The target is a gamma-glutamylcyclotransferase AIG2-like domain-containing protein from Bacillales.

Target sequence: MIPVFVYGTLLEGESNHHVVASYTLSSRPGVVYGKLYDCGDYPAIVLAGYGDGDLVEGWWLIVTEEGLARMDALEEYYGPGMPNDYERIWVRDARREEREGWIYAWADSRGCPAISGRSWRKYRESRQTVAERAPADPS

Starting antibody Fv, numbered sequentially along each chain: VH: QVQLVQSGAEVKKPGASVKVSCKAFGYTFTDDLIHWVRQAPGQGLEWVGWIYPENGFTNYAQKFQGRVTMTRDTSISTAYMELSRLRSDDTAVYYCARDEEGSFELDIWGQGTMVTVSS VL: DIQMTQSPSSVSASVGDRVTIACRASESVTKLLNWYQQRPGKAPQLLIYATSKLQSGVPSRFSGSGSGTDFTLTINSLQPEDFATYYCQQDWMLPVTFGGGTKLEIK

Modelled complex:
Amino acid sequence: MIPVFVYGTLLEGESNHHVVASYTLSSRPGVVYGKLYDCGDYPAIVLAGYGDGDLVEGWWLIVTEEGLARMDALEEYYGPGMPNDYERIWVRDARREEREGWIYAWADSRGCPAISGRSWRKYRESRQTVAERAPADPS
Amino acid sequence: QVQLVQSGAEVKKPGASVKVSCKAFGYTFTDDLIHWVRQAPGQGLEWVGWIYPENGFTNYAQKFQGRVTMTRDTSISTAYMELSRLRSDDTAVYYCARDEEGSFELDIWGQGTMVTVSS
Amino acid sequence: DIQMTQSPSSVSASVGDRVTIACRASESVTKLLNWYQQRPGKAPQLLIYATSKLQSGVPSRFSGSGSGTDFTLTINSLQPEDFATYYCQQDWMLPVTFGGGTKLEIK
């Protein structure tokens, strides 16, 4: 059982959630120190030290080993010291330090513009302006 | 200051449904999870599930899957738990409890709502 | 599901005694273990979180320890107001699970 913090397309309701959905045993909201960057169809986080940067909202998933392997494949993580796209790094929750696990992060912004908020989903929804969506809260 | 206030006691017949409300005061309702926990007379605590008021996402204990629905109304800072197809072993006090920031540390509890299911 | 087993199910003790309550998880919960106190007719109240951290307003005579699968709640110098039932709860995985409770009776 492996804890992973997800903050982008792997979130429930986002484009890649299906990659991990069948391998997720538990989920809960959380937050980490870092800054989100807009990479077009997906975000990247650059991690920050305790109290040092902005907060990023996301979810702690508990996944199986196969679930982690599928997330590694999606994020193009091949192992320590390999030519990875995202690095898989061990991180602690910003508000509950005893909660910890893996996150997929970049070392730097790669020139992508910063997201001013804490949440990829809220940011993406604000960019998918009114023309395509009815404003409705499913009950 | 921070408190959760629940709706009053309910008496129901087997096969009916019950909807319990939980109104939040003194904090930003959408920031924190609301858990529902029940306690049958003389028994221990049993987790029913949670709702995240920010987005309406829920997670239910398997035992209640298919019979419980948790909802919220953010305009009045109120969470709801509806339990259907009631049976006598659903007789319990139902608590709502705040989980600050998804910690699953239930720091603020409502006063409880007694639901009695009897023929 | 992670099963939580508390022992003893009940204990009688005198004011001033030291009481220890055990909680065992069926698999590791790391240090993500909470304790609640429930007085008769009242809602539970959070007492200890993350194994050993006291909730605001909780007297220092309460302490918690452990990790992994084995946890304890200790009450030093028992007071009359400590008459209650105590529950452990893991918050490592869903579903959230509680121990069966330990009823503490003051002689």
């Amino acid at each position: 059982m492996i804890p992973v913090f997800v903050y982008g397309t792997l979130l429930e309701g986002e484009s890649n959630h299906h990659v991990v959905a069948s391998y997720t045993l538990s989920s809960r909201p959380g937050v980490v120190y870092g800054k989100l960057y807009d990479c077009g169809d997906y975000p990247a986080i650059v991690l920050a030290g305790y109290g040092d940067g902005d907060l990023v909202e996301g979810w702690w998933l508990i996944v199986t080993e196969e679930g982690l392997a599928r997330m590694d494949a999606l994020e193009e993580y091949y192992g320590p010291g390999m030519p990875n796209d995202y690095e898989r790094i061990w991180v602690r929750d910003a508000r509950r330090e005893e909660r910890e696990g893996w996150i997929y992060a970049w070392a730097d912004s790669r020139g992508c513009p910063a997201i001013s908020g804490r949440s990829w989903r809220k940011y993406r929804e604000s960019r998918q302006t009114v023309a395509e969506r009815a404003p409705a809260d499913p009950s | 200051q921070v408190q959760l206030v629940q709706s009053g006691a309910e008496v129901k017949k087997p096969g009916a449904s019950v909807k319990v409300s939980c109104k939040a005061f003194g904090y930003t309702f959408t920031d924190d999870l609301i858990h529902w926990v029940r306690q049958a007379p003389g028994q221990g605590l049993e987790w029913v599930g949670w709702i995240y008021p920010e987005n309406g996402f829920t997670n239910y204990a398997q035992k209640f899957q298919g019979r419980v629905t948790m909802t919220r109304d953010t305009s009045i800072s109120t969470a709801y738990m509806e339990l259907s197809r009631l049976r006598s072993d659903d007789t319990a006090v139902y608590y709502c409890a705040r989980d600050e920031e998804g910690s699953f540390e239930l720091d603020i509890w409502g006063q409880g709502t007694m639901v009695t299911v009897s023929s | 599901d992670i099963q939580m087993t508390q022992s003893p199910s009940s204990v009688s003790a005198s004011v001033g005694d030291r009481v220890t309550i055990a909680c065992r998880a069926s698999e590791s919960v790391t240090k993500l273990l909470n304790w609640y106190q429930q007085r008769p007719g009242k809602a539970p109240q959070l007492l200890i979180y993350a194994t050993s951290k006291l909730q605001s307003g909780v007297p220092s005579r309460f302490s918690g320890s452990g990790s992994g699968t084995d946890f304890t709640l200790t009450i030093n110098s028992l007071q009359p107001e400590d008459f209650a039932t105590y529950y452990c709860q893991q918050d490592w995985m869903l579903p959230v699970t509680f121990g069966g409770g330990t009823k503490l009776e003051i002689k």

Every structure and binding effect described here is a computational prediction, not a measurement.

In round 1, heavy-chain Phe57Asp is compared with the starting design, the first parent, and is predicted to bind about equally well. The CDR-H2 phenylalanine rests against target Glu12, whereas the aspartate only grazes target Trp59. The aromatic contact therefore appears to contribute little. The parent is retained.

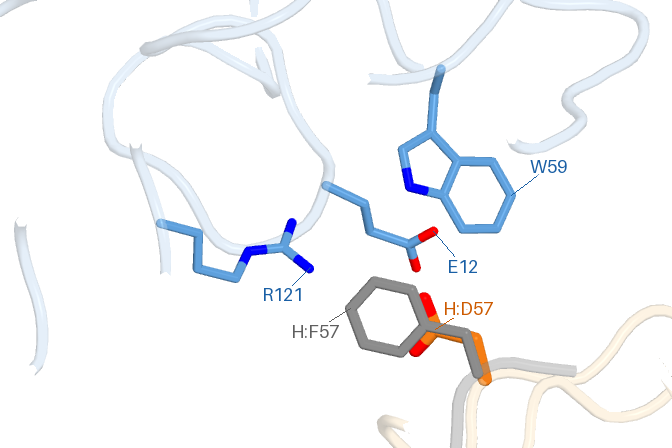
Heavy-chain Phe57Asp with target Glu12, Trp59 and Arg121; close-ups show the old side chain in gray, the new one in orange and target residues in blue. Here and below, any dashes link polar atoms that lie close in one sampled model; the description keeps to bonds found in a majority of the models.

In round 2, the heavy-chain Phe57Lys variant gains predicted affinity. Lysine keeps the contact with target Glu12, adds a salt bridge to it and lies against target Trp59. Elsewhere, light-chain Lys53 settles against target Glu98. Lysine probably suits this site because it offers both a positive tip for the carboxylate and a hydrocarbon stem for the indole, a combination that phenylalanine and aspartate lack. This variant becomes the parent.

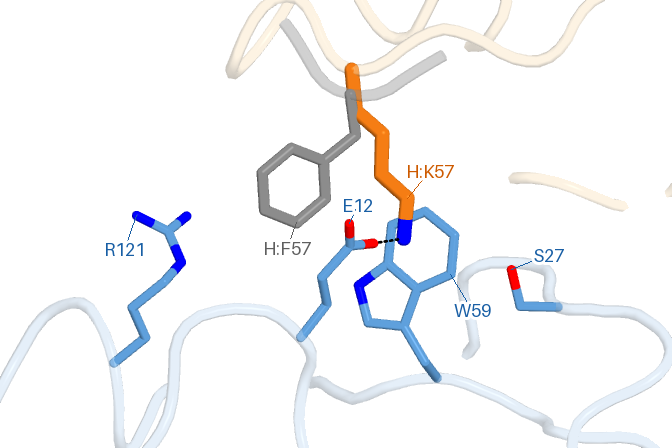
Heavy-chain Phe57Lys with target Glu12, Ser27, Trp59 and Arg121.

When heavy-chain Gly102Asp and light-chain Ala50Arg are introduced in round 3, predicted binding declines sharply. In the parent, the CDR-H3 glycine brushes target Arg28 and Pro29, and the CDR-L2 alanine sits against target Glu98. The variant cannot be placed reliably on the target, so its contacts are unknown. Either larger residue might crowd the interface, but their effects cannot be separated. Neither is kept.

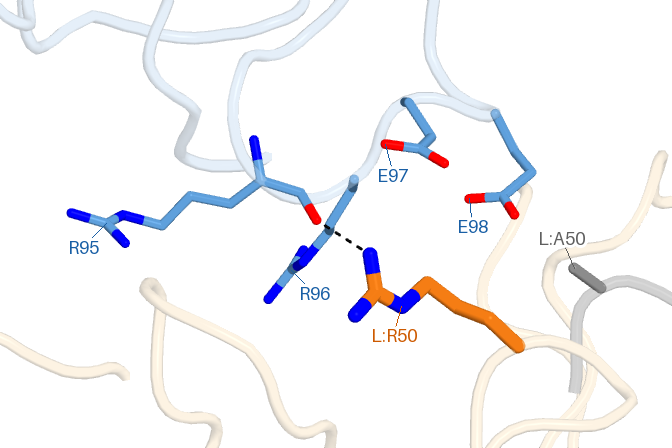
Light-chain Ala50Arg with target Arg95, Arg96, Glu97 and Glu98.

Round 4 compares the parent with its heavy-chain Ser103Lys variant, and neither is predicted to be the better binder. Both side chains reach from CDR-H3 to target Arg96, but lysine also brings a positive charge close to that arginine. Light-chain Lys53 loses its close fit against target Glu98. Any benefit of the longer side chain may be offset by repulsion, and the parent is unchanged.

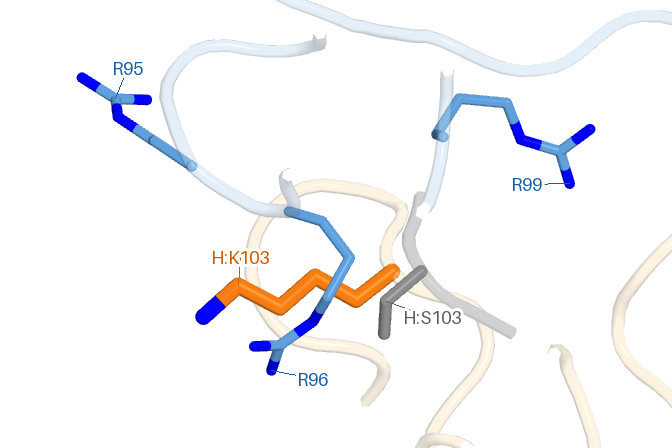
Heavy-chain Ser103Lys with target Arg95, Arg96 and Arg99.

In round 5, light-chain Asp91Trp is predicted to weaken binding severely. The CDR-L3 aspartate forms a salt bridge with target Arg99 and a backbone hydrogen bond with target Arg28. With tryptophan, no dependable bound structure emerges. A bulky, neutral ring is plausibly a poor substitute for a small acid beside these arginines, and the aspartate stays.

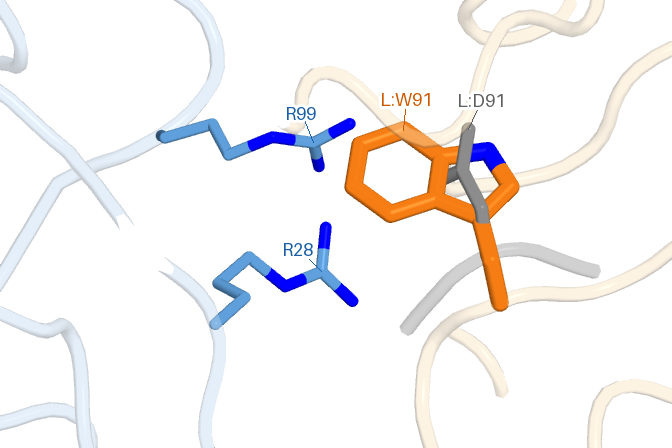
Light-chain Asp91Trp, superimposed on the parent's pose, with target Arg28 and Arg99.

In comparison to the parent, the round 6 binder carrying heavy-chain Glu101Trp and Ser103Trp shows a large loss of computed affinity. In the parent's CDR-H3, Glu101 lies along target Arg95 and pairs with its charge, while Ser103 contacts target Arg96. The variant's binding geometry is uncertain. Removing the salt bridge or fitting two indoles into one loop could be responsible, and neither mutation is carried forward.

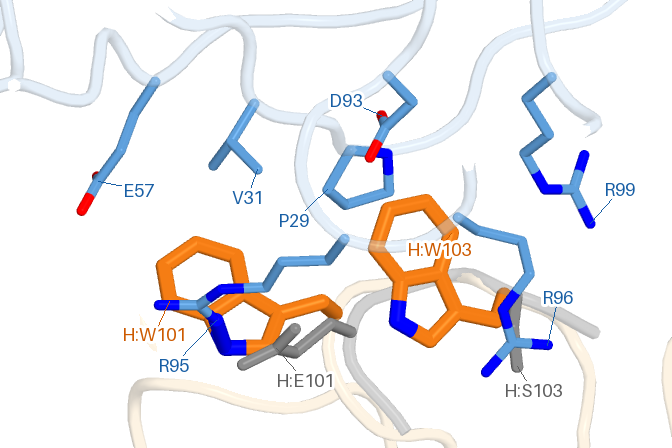
Heavy-chain Glu101Trp and Ser103Trp with target Pro29, Val31, Glu57, Asp93, Arg95, Arg96 and Arg99.

In round 7, light-chain Trp92Tyr is set against the parent and is predicted to bind more weakly. The CDR-L3 tryptophan covers target Pro3 and Ile62. Tyrosine gives up these contacts and instead makes a backbone hydrogen bond with target Arg99, while light-chain Lys53 loses its packing against target Glu98. The larger indole seems better able to bury this nonpolar patch, and it is retained.

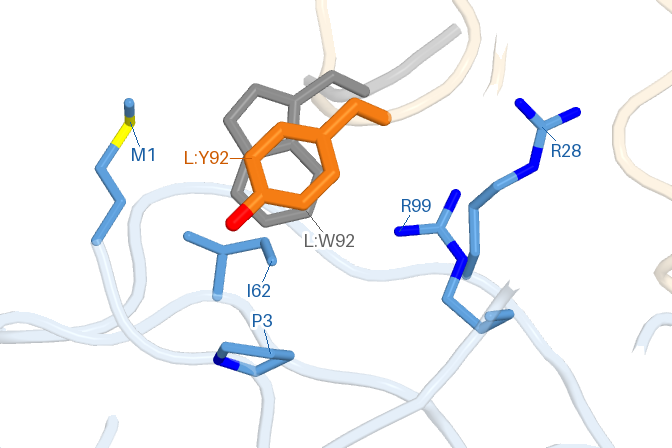
Light-chain Trp92Tyr with target Met1, Pro3, Arg28, Ile62 and Arg99.

In round 8, the heavy-chain Asn55Ile variant gains modelled affinity. The CDR-H2 asparagine has no persistent contact with the target, and isoleucine only just reaches target Trp59 and Arg121. A nonpolar side chain may be more comfortable at the edge of that tryptophan, although such light contacts do not fully explain the gain. The variant, which also carries heavy-chain Lys57, becomes the parent.

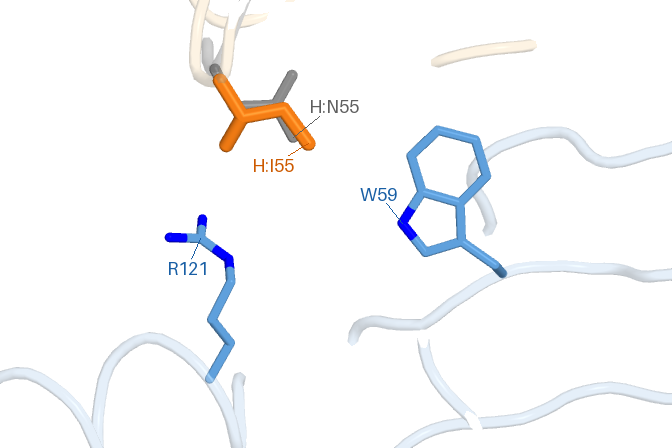
Heavy-chain Asn55Ile with target Trp59 and Arg121.

When heavy-chain Glu54Asn is introduced in round 9, predicted binding declines. The CDR-H2 glutamate forms salt bridges with target Arg121 and Lys122, whereas the shorter, neutral asparagine merely skims Lys122. Across the interface, target Arg99 loses its contact with light-chain Leu32 and its salt bridge with light-chain Asp91. The simplest inference is that the basic pair near CDR-H2 favors an acidic partner, though the distant changes may contribute. The glutamate is kept.

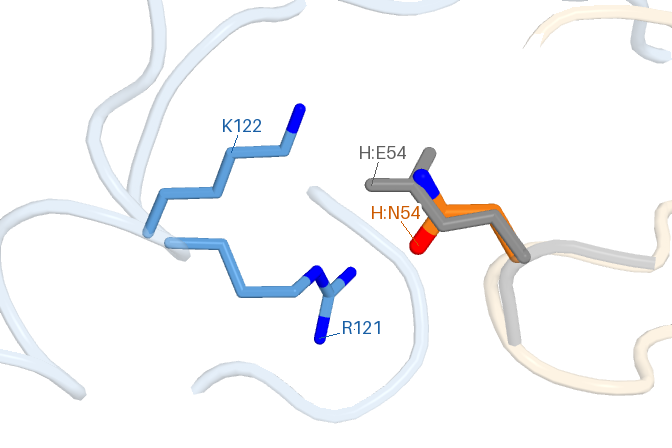
Heavy-chain Glu54Asn with target Arg121 and Lys122.

Round 10 compares the parent with a variant carrying heavy-chain Tyr52Asp and light-chain Asp91Trp, and the better predicted binder is by far the parent. The mutations remove a CDR-H2 ring that leans on target Trp59 and the carboxylate that pairs with target Arg99. The resulting complex cannot be modelled with confidence. Light-chain Asp91Trp was severely unfavorable alone in round 5 and could account for the whole loss, so little can be inferred about heavy-chain Tyr52Asp. Both are dropped.

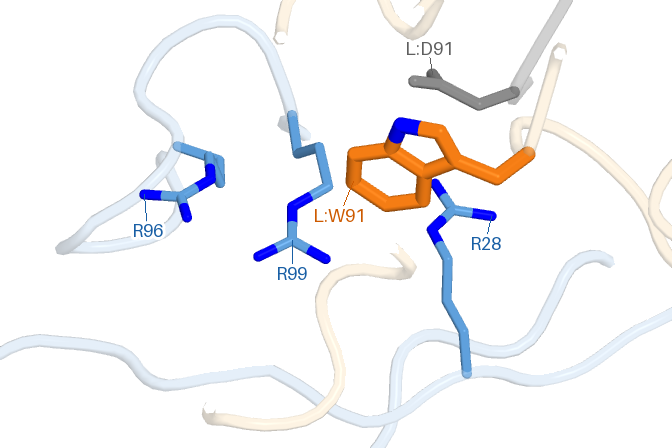
Light-chain Asp91Trp with target Arg28, Arg96 and Arg99.

In round 11, heavy-chain Tyr52Gly is predicted to weaken binding. Tyrosine lies against target Trp59, while glycine makes no lasting contact with the target. This single mutation suggests that the aromatic packing is useful, although glycine could also make CDR-H2 more flexible. The parent keeps its tyrosine.

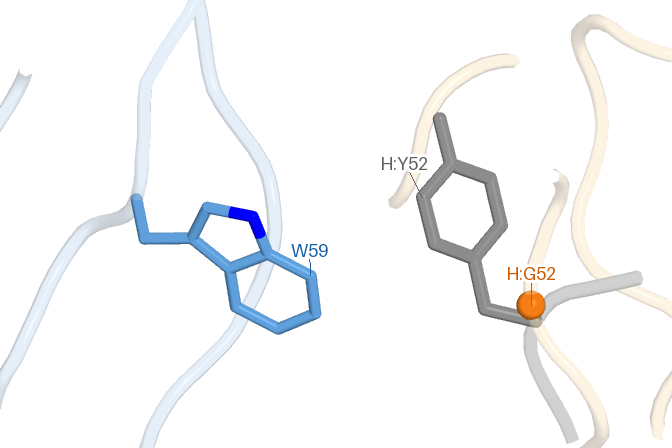
Heavy-chain Tyr52Gly with target Trp59.

Relative to the parent, the round 12 binder carrying heavy-chain Glu101Ile and Ser103Lys shows a large gain in predicted affinity. Position 101 trades its packing and salt bridge with target Arg95 for a backbone hydrogen bond to that residue, and the isoleucine nestles against target Pro29 and Gly30. At position 103, serine contacts target Arg96 and has a backbone hydrogen bond with target Arg99. Lysine instead extends along target Arg95 and Arg96, with a backbone hydrogen bond to the latter.

The surroundings adjust as well. Target Arg96 gains packing from light-chain Tyr49 and loses it from heavy-chain Glu105. Light-chain Asp91 switches its salt bridge from target Arg99 to Arg28, and light-chain Trp92 gains a backbone hydrogen bond with target Arg99. Shape and backbone bonding appear to matter more here than matching charges. Heavy-chain Ser103Lys alone was neutral in an earlier parent, but Glu101Ile is not tested alone, so the gain may reflect the isoleucine or the combination. Both mutations enter the parent.

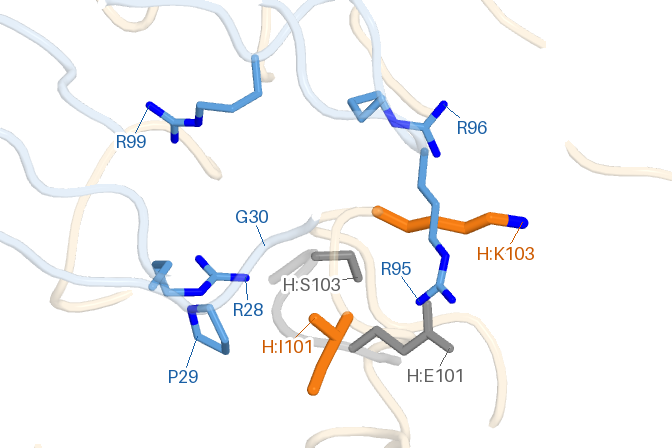
Heavy-chain Glu101Ile and Ser103Lys with target Arg28, Pro29, Gly30, Arg95, Arg96 and Arg99.

In round 13, heavy-chain Gly102Arg with light-chain Asp91Met is predicted to bind far more weakly than the parent. The glycine lightly touches target Pro29, Gly30, Asp93, Arg95 and Arg96, which may leave little room for arginine. Methionine, meanwhile, cannot replace the aspartate's salt bridge with target Arg28. No trustworthy complex is obtained, and either mutation could be the cause. The parent stands.

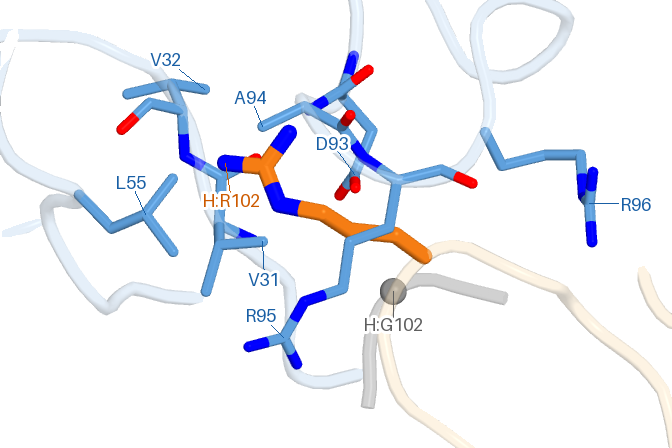
Heavy-chain Gly102Arg, superimposed on the parent's pose, with target Val31, Val32, Leu55, Asp93, Ala94, Arg95 and Arg96.

In round 14, the variant with heavy-chain Ile101Leu and Phe104Tyr loses computed affinity. Leucine preserves the contact with target Pro29 and the backbone hydrogen bond with target Arg95, but no longer covers target Gly30. The CDR-H3 phenylalanine lies among target Arg28, Arg96 and Arg99. Tyrosine instead contacts target Arg28, Pro29, Trp60 and Arg99, hydrogen-bonds to the Pro29 backbone and makes a backbone hydrogen bond with target Arg96.

Among other shifts, light-chain Asp91 moves its salt bridge from target Arg28 to Arg96, which also gains a backbone hydrogen bond with heavy-chain Gly102 and loses its contact with light-chain Tyr49. The new hydrogen bonds apparently do not compensate for the altered fit, although the loss cannot be assigned to either mutation. Neither is adopted.

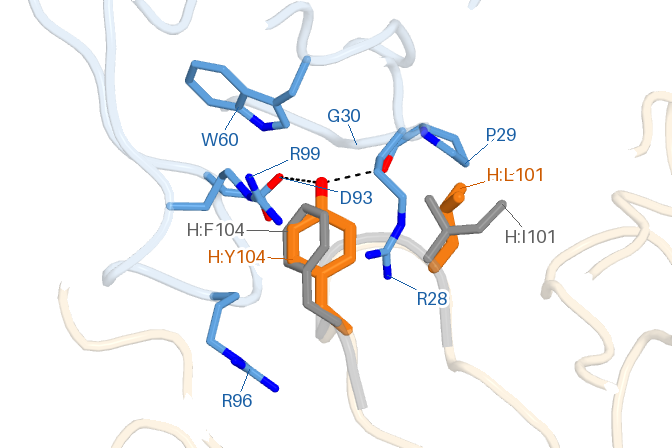
Heavy-chain Ile101Leu and Phe104Tyr with target Arg28, Pro29, Gly30, Trp60, Asp93, Arg96 and Arg99.

When light-chain Glu27Ala is introduced in round 15, predicted binding holds steady. The CDR-L1 glutamate makes only glancing contact with target Met1, and alanine has no consistent partner. This peripheral side chain seems to add little, and the parent is left as it is.

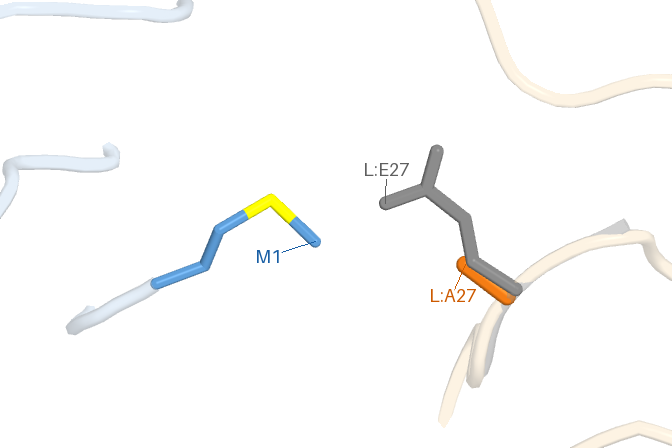
Light-chain Glu27Ala with target Met1.

Of the parent and the round 16 variant, which carries heavy-chain Glu54Tyr and Asp99Ala, the parent is expected to bind much better. Tyrosine stays against target Lys122, hydrogen-bonds to target Glu125 and removes a like charge near target Glu57, but it forfeits the salt bridge with Lys122. In CDR-H3, alanine loses the aspartate's salt bridge with target Arg28 and makes no stable contact. Heavy-chain Gly102 and Phe104 gain contacts with target Pro29, as does light-chain Leu32 with target Arg96. The lost charge pairs probably outweigh these additions, though each mutation's share is unknown. The parent is retained.

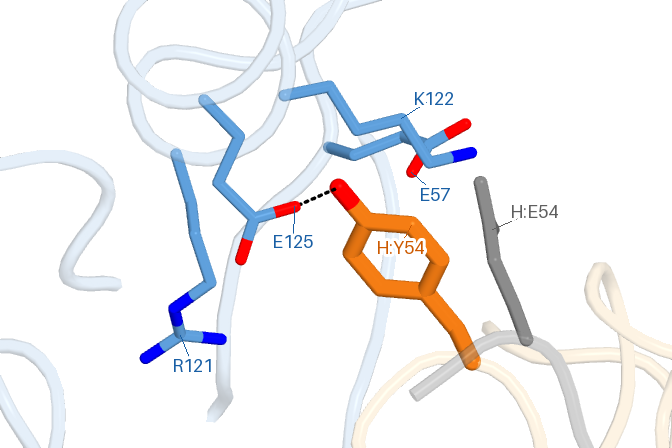
Heavy-chain Glu54Tyr with target Glu57, Arg121, Lys122 and Glu125.

The best design overall is the round 12 variant, carrying heavy-chain Asn55Ile, Phe57Lys, Glu101Ile and Ser103Lys. It is predicted to bind far better than the starting design, and its interface is modelled with confidence.

Final sequence: VH: QVQLVQSGAEVKKPGASVKVSCKAFGYTFTDDLIHWVRQAPGQGLEWVGWIYPEIGKTNYAQKFQGRVTMTRDTSISTAYMELSRLRSDDTAVYYCARDEIGKFELDIWGQGTMVTVSS VL: DIQMTQSPSSVSASVGDRVTIACRASESVTKLLNWYQQRPGKAPQLLIYATSKLQSGVPSRFSGSGSGTDFTLTINSLQPEDFATYYCQQDWMLPVTFGGGTKLEIK

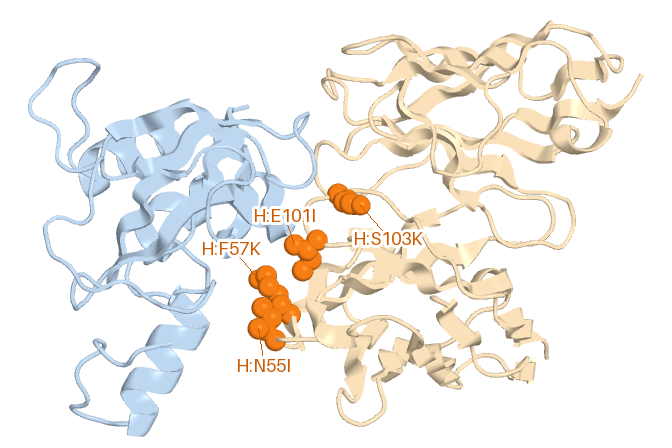
The whole final complex, with the target in pale blue, the binder in pale orange and the side chains that differ from the start as orange spheres.

In CDR-H2, the predictions favor nonpolar surface around target Trp59, supplied by heavy-chain Trp50, Tyr52 and, marginally, Ile55. Complementary charges flank this patch: heavy-chain Lys57 for target Glu12, and heavy-chain Glu54 for target Lys122. In CDR-H3, they favor heavy-chain Ile101 against target Pro29 and Gly30, together with the long Lys103 side chain along target Arg95 and Arg96. Heavy-chain Phe104 sits among the target's arginines, with heavy-chain Asp99 and light-chain Asp91 pairing with Arg28, and heavy-chain Glu105 with Arg96. Large nonpolar side chains at light-chain Trp92 and Met93 cover the patch around target Ile62.

The predictions disfavor a bulky ring at light-chain position 91, smaller replacements for heavy-chain Tyr52 or light-chain Trp92, and removal of the charge at heavy-chain Glu54. Less certainly, because these mutations come only in pairs, they argue against enlarging light-chain Ala50 and, in the heavy chain, against enlarging Gly102, removing Asp99, placing tryptophans at 101 and 103, or combining Leu101 with Tyr104.